# Designing a minibinder against a bacterial glutaredoxin domain-containing protein

The target is a glutaredoxin domain-containing protein from bacteria.

Target sequence: MELLKTVSEVYAAKGKKVVHFNLKKEKPSAADLKKVILGPTGNLRAPTLRVGKKLIVGFNEEIYEDLLG

Starting binder: MKEKYKLEVEPSEKGRVYRIRFSSKSNNFDLVLLLKNGEAILAYGSIRFKFLSEEDKEYVKKIIEFLKEYKKSKGFKFKIYEN

A model of the two together, with the target as the first chain:
Amino acid sequence: MELLKTVSEVYAAKGKKVVHFNLKKEKPSAADLKKVILGPTGNLRAPTLRVGKKLIVGFNEEIYEDLLG
Amino acid sequence: MKEKYKLEVEPSEKGRVYRIRFSSKSNNFDLVLLLKNGEAILAYGSIRFKFLSEEDKEYVKKIIEFLKEYKKSKGFKFKIYEN
Repeated sequence: MELLKTVSEVYAAKGKKVVHFNLKKEKPSAADLKKVILGPTGNLRAPTLRVGKKLIVGFNEEIYEDLLG
Repeated sequence: MKEKYKLEVEPSEKGRVYRIRFSSKSNNFDLVLLLKNGEAILAYGSIRFKFLSEEDKEYVKKIIEFLKEYKKSKGFKFKIYEN
């Protein structure tokens, strides 16, 4: 998970909901992060983008509007 | 281009964000386009980009260039997020 070393936050779409981790404050385990980043096949969920130090996982309108806008 | 490439566009509920899926029999790649405040912002996952074949990468680059020119011709400012 070298990708997670390059980011300070993770925003993951979970259905219509958004899960947000601040990696500097919360320090979640790798296992907890994998649960929101990986799909059922063990691969990165699509789409997955890195914008600055933020990782955006999944497709959610509000996430992209807030972070790219 | 006899490779079975598929390009699908899925708008968000408000129609301001679009998921543009590029797929072949062996690869999937997503582009995300946001239209906001007179800007067209294209983002794509550089992580998955490095796993594409060189042929697939060239195809994706052509799609990106097309979107740049199209949005520029429509008066949108164009910004790319690459990682």

All structures and outcomes here are computed, not measured, with binding judged by a predicted interface score.

## The second strand and its neighbors

The first variant combines Y18L, R19S and Y44A, and is disfavored by the calculation. In the starting binder, R19 lies against target A46, P47 and F59, while both tyrosines only graze the target. The variant has no reliable modelled pose; serine may be too short to cover that patch, but the mutations cannot be judged separately.

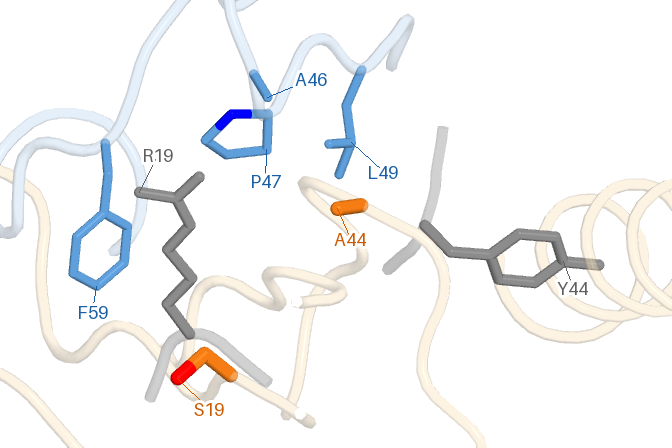
R19S and Y44A overlaid on the earlier pose, with old side chains gray, new ones orange, and target A46, P47, L49 and F59 blue. Each close-up shows one of several predicted models, with close polar atoms joined by dashes; some don't hold up in repeat predictions, and the text doesn't count them.

With E13D alone, predicted affinity falls. Binder E13 forms a salt bridge from a loop to target K16. Aspartate keeps the charge but is one methylene shorter, so reach may matter, although no dependable pose confirms this.

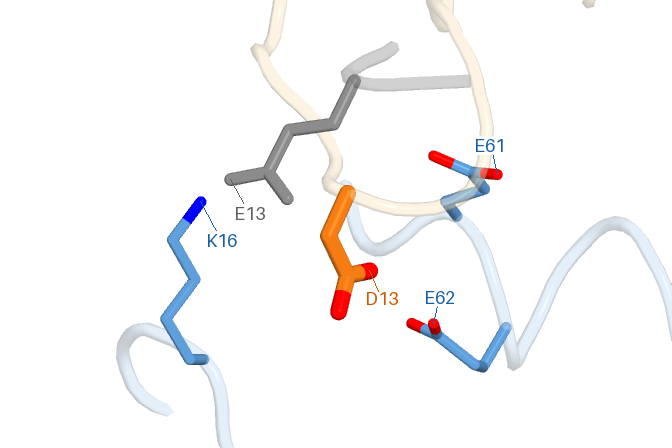
E13D overlaid on the earlier pose, near target K16, E61 and E62.

A variant carrying E13K, V32P and Y81L is inferior by the score, and its placement is uncertain. It reverses the charge facing target K16, shrinks the side chain resting on target V51 and L68, and puts proline where the third strand meets target L49 and Y64. Proline lacks the amide hydrogen used in strand pairing, but any of these mutations could contribute.

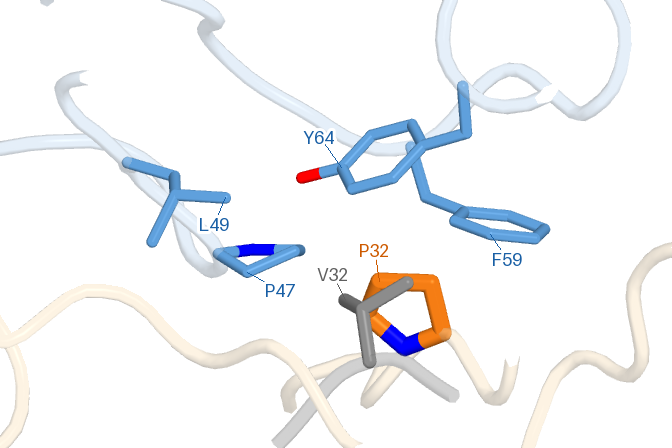
V32P beside target P47, L49, F59 and Y64.

Together, Y18F, R19W and I47S are favored, and this variant becomes the current lead. Binder W19 covers target A46, P47 and F59 as arginine did, and its broad ring plausibly suits that nonpolar patch better. F18 remains peripheral, while S47 in the binder's first helix gives up contacts with target L3, L44 and T48. Elsewhere, binder E10 and K36 gain contacts with target F59 and G69 respectively, so the credit cannot go to tryptophan alone.

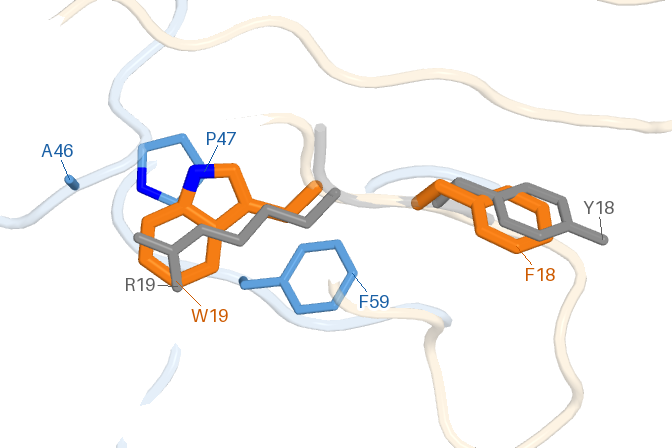
R19W and Y18F with target A46, P47 and F59.

Adding E10P, S12L and F18Y makes predicted affinity fall steeply. In the current lead, E10 and S12 both rest on target F59, and S12 hydrogen-bonds to target E61. Leucine has no hydroxyl for such a bond, and proline may distort the first strand, though without a credible pose both explanations are inferences.

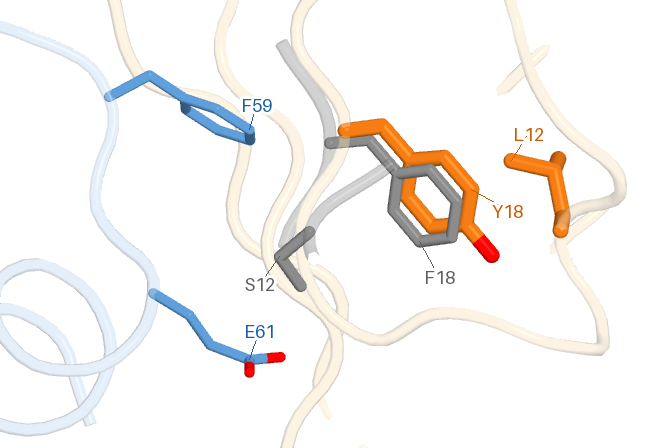
S12L and F18Y overlaid on the earlier pose, near target F59 and E61.

The variant with V17L, F29L and G45E is expected to be a much stronger binder and becomes the current lead. Binder L17 meets the same target residues as valine, F59, E61 and Y64, perhaps filling the space more fully. L29 makes no consistent contact. Where glycine only brushed target L49, binder E45 lies against L49 and R50, forming a salt bridge with that arginine and a hydrogen bond to its backbone. Either contact site could account for the gain.

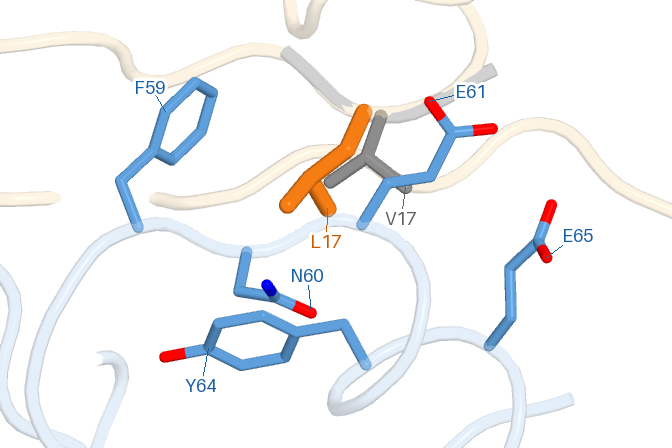
V17L among target F59, E61 and Y64.

## The first and fourth strands and adjoining loops

E10W, A43E and Y44T, introduced together, are strongly disfavored. Binder A43 sits on the fourth strand near target L49 and L68, where a carboxylate would probably be costly to bury. The other two positions touch the target only lightly, and the variant yields no trustworthy pose to distinguish their effects.

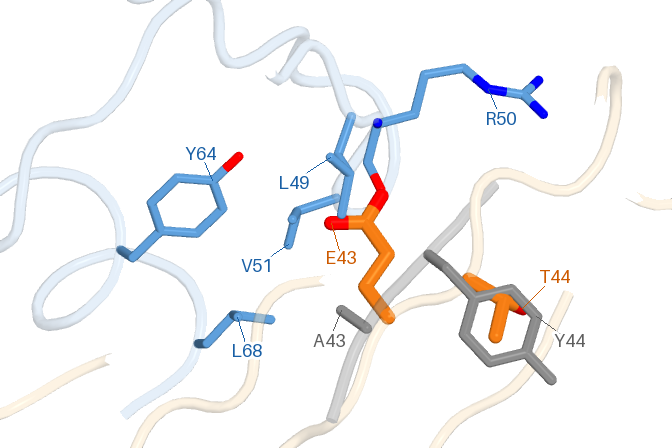
A43E and Y44T overlaid on the earlier pose, near target L49, V51 and L68.

With P11K, predicted affinity rises, and the mutation joins the current lead. Lysine, like proline, only skims target F59, so its own contacts do not explain the gain. Neighboring binder E10 now settles against F59, suggesting that removing proline lets the first strand sit better.

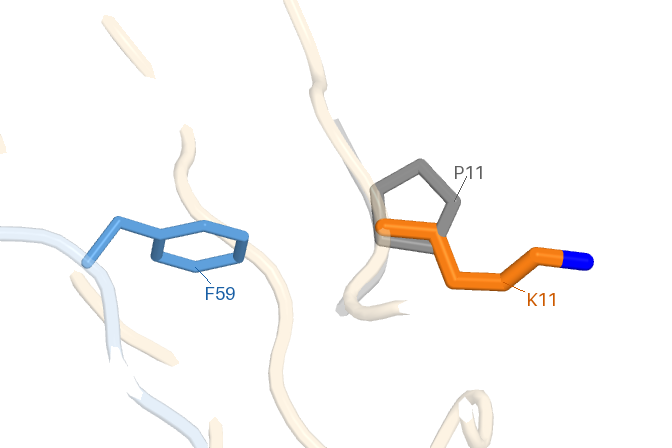
P11K beside target F59.

The combination of K14R, R16L and R21K is far inferior by the score. Binder K14 and R21 are marginal contacts, but R16 forms salt bridges with E61 and E65 on a target helix. Leucine cannot pair with these acids, a likely cost, although the variant cannot be placed reliably.

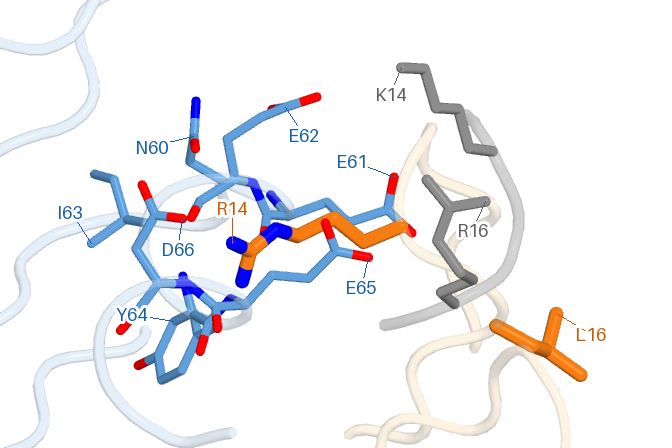
R16L and K14R overlaid on the earlier pose, near target E61, E62 and E65.

## The center and rim of the interface

L17W alone is expected to give a much weaker binder. The current lead's leucine fits against target F59, E61 and Y64, with a backbone hydrogen bond to E61. No convincing pose emerges with tryptophan, which is probably too bulky for this site.

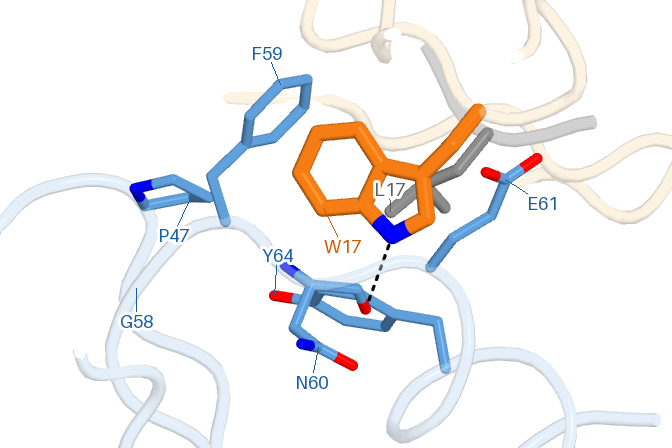
L17W among target P47, F59, E61 and Y64.

With E45M, predicted affinity drops sharply. Methionine finds nonpolar contacts with target L3 and L49, but the salt bridge to target R50 and the hydrogen bond to its backbone disappear. This single mutation suggests that the polar pairing is worth more here than added hydrophobic contact.

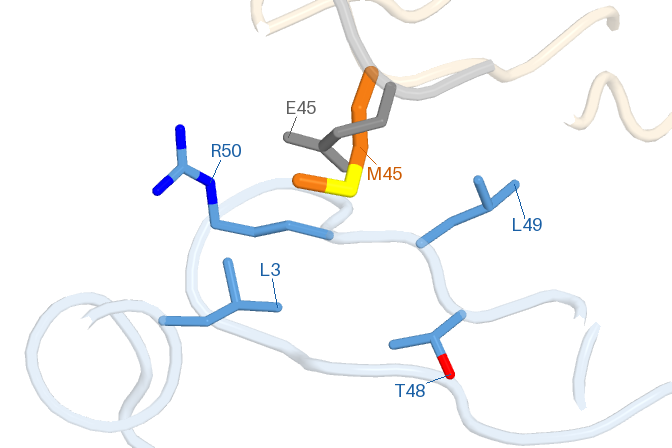
E45M with target L3, T48, L49 and R50.

The set E10V, K11R and S12P is strongly disfavored by the calculation, which finds no settled pose. This binder segment runs past target F59. Proline removes the serine hydroxyl beside target E61 and constrains the loop backbone, either of which could disturb the fit, as could the two neighboring mutations.

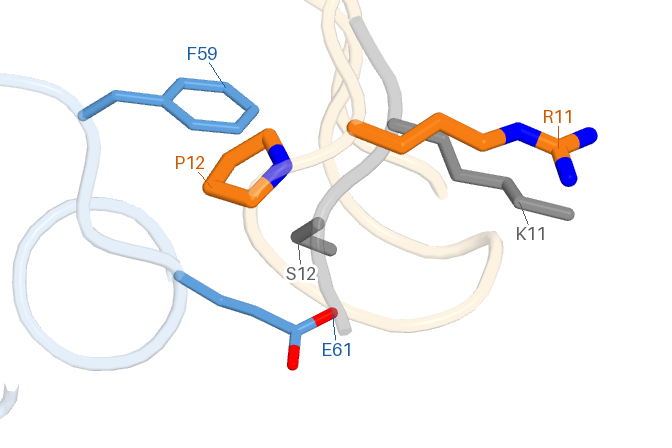
S12P and K11R overlaid on the earlier pose, near target F59 and E61.

A variant bearing E10L, E13F and L17Y is expected to bind far more weakly. Phenylalanine cannot keep the salt bridge to target K16, and tyrosine may crowd target F59, E61 and Y64, as proposed for tryptophan. The pose is too uncertain to show which matters more.

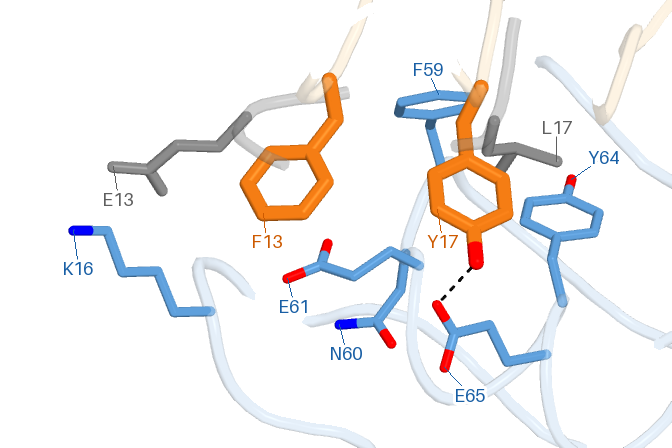
L17Y and E13F with target K16, F59, E61 and Y64.

R21L is much inferior by the score. On the binder's second strand, arginine just reaches target A46; leucine instead brushes target T48, and the binder shifts position. Such faint contacts do not explain so large a loss.

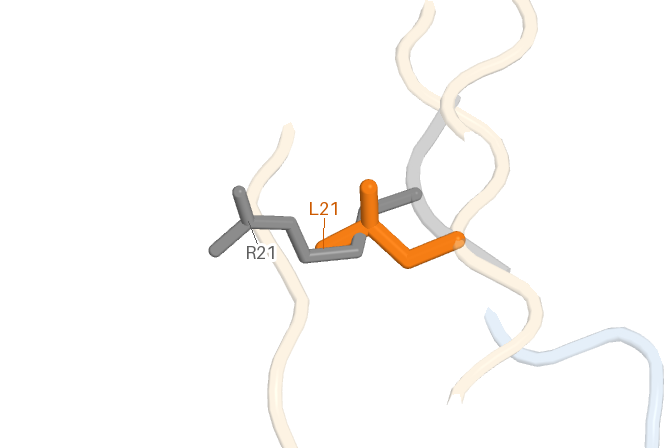
R21L, with the old binder overlaid on the new pose.

When E10R, W19Y and D30N are combined, predicted affinity falls a long way. Binder Y19 still covers target A46, P47 and F59, but with a smaller ring. Binder R10 only grazes F59, N30 loses aspartate's contact with P47, and L34 no longer rests on target L68. The penalty may reflect loosening at several points.

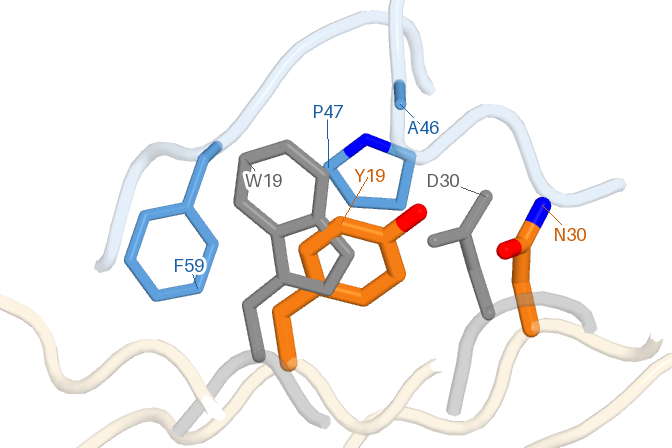
W19Y and D30N beside target A46, P47 and F59.

## The second helix, sheet face and C-terminus

K62E leaves predicted affinity about the same and is not carried forward. Neither side chain at this position on the binder's second helix makes steady contact with the target, which probably explains why the charge reversal is tolerated.

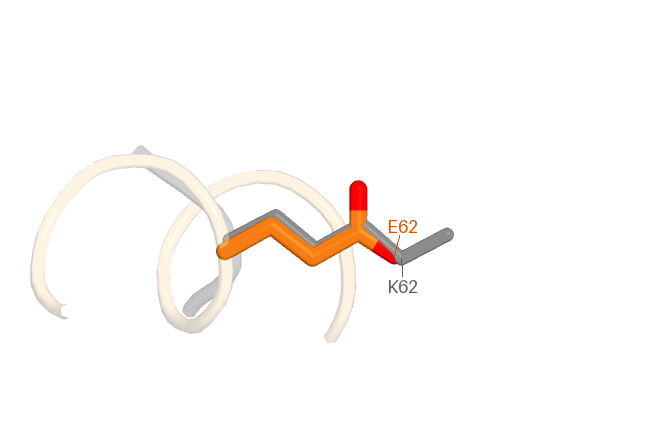
K62E, with no target residue close enough to draw.

The variant with L17A, I41R and N83H is heavily disfavored. Binder A17 still touches target F59 and E61 but no longer reaches Y64. Binder R41 trades nonpolar contact with target L68 for hydrogen bonds to the backbone of L68 and G69. At the C-terminus, H83 lies against target R50 and V51 but loses asparagine's hydrogen bond to the R50 backbone. The new contacts apparently fail to repay those lost.

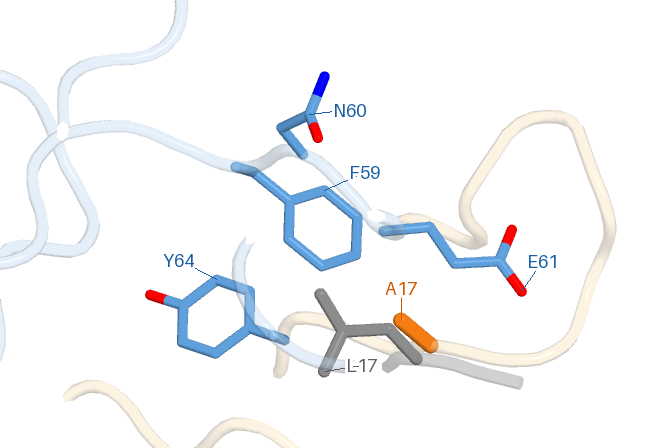
L17A among target F59, N60, E61 and Y64.

## The whole interface

The best design overall carries P11K, V17L, Y18F, R19W, F29L, G45E and I47S. Its interface is modelled with confidence, and it is expected to bind much more strongly than the starting design.

Final sequence: MKEKYKLEVEKSEKGRLFWIRFSSKSNNLDLVLLLKNGEAILAYESSRFKFLSEEDKEYVKKIIEFLKEYKKSKGFKFKIYEN

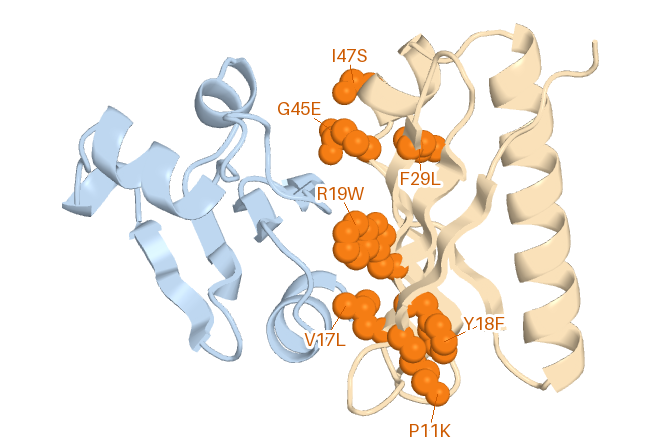
The final complex, with the target pale blue, the binder pale orange, and side chains that differ from the start as orange spheres.

The predictions favor a nonpolar center with carefully sized side chains. Leucine suits binder position 17, against target F59, E61 and Y64: tryptophan is strongly disfavored there, as are combinations containing tyrosine or alanine. At binder position 19, the favored designs lay tryptophan across target A46, P47 and F59. Binder L34, I41, A43 and Y81 extend the nonpolar surface around target L68.

Around this center, the calculation prefers complementary polar groups. The clearest cases are the glutamates at binder positions 13 and 45, facing target K16 and R50 respectively. Support for binder R16 against target E61 and E65, and for binder S12 beside E61, comes from combined mutations and is less direct. Binder R21 is also preferred to leucine, for reasons the contacts leave unclear.

By these predictions, a design should avoid shortening or neutralizing the salt-bridge partners and should not keep proline at position 11. More tentatively, it should avoid proline at positions 10, 12 and 32, and charged side chains at positions 41 and 43, next to the target's leucines.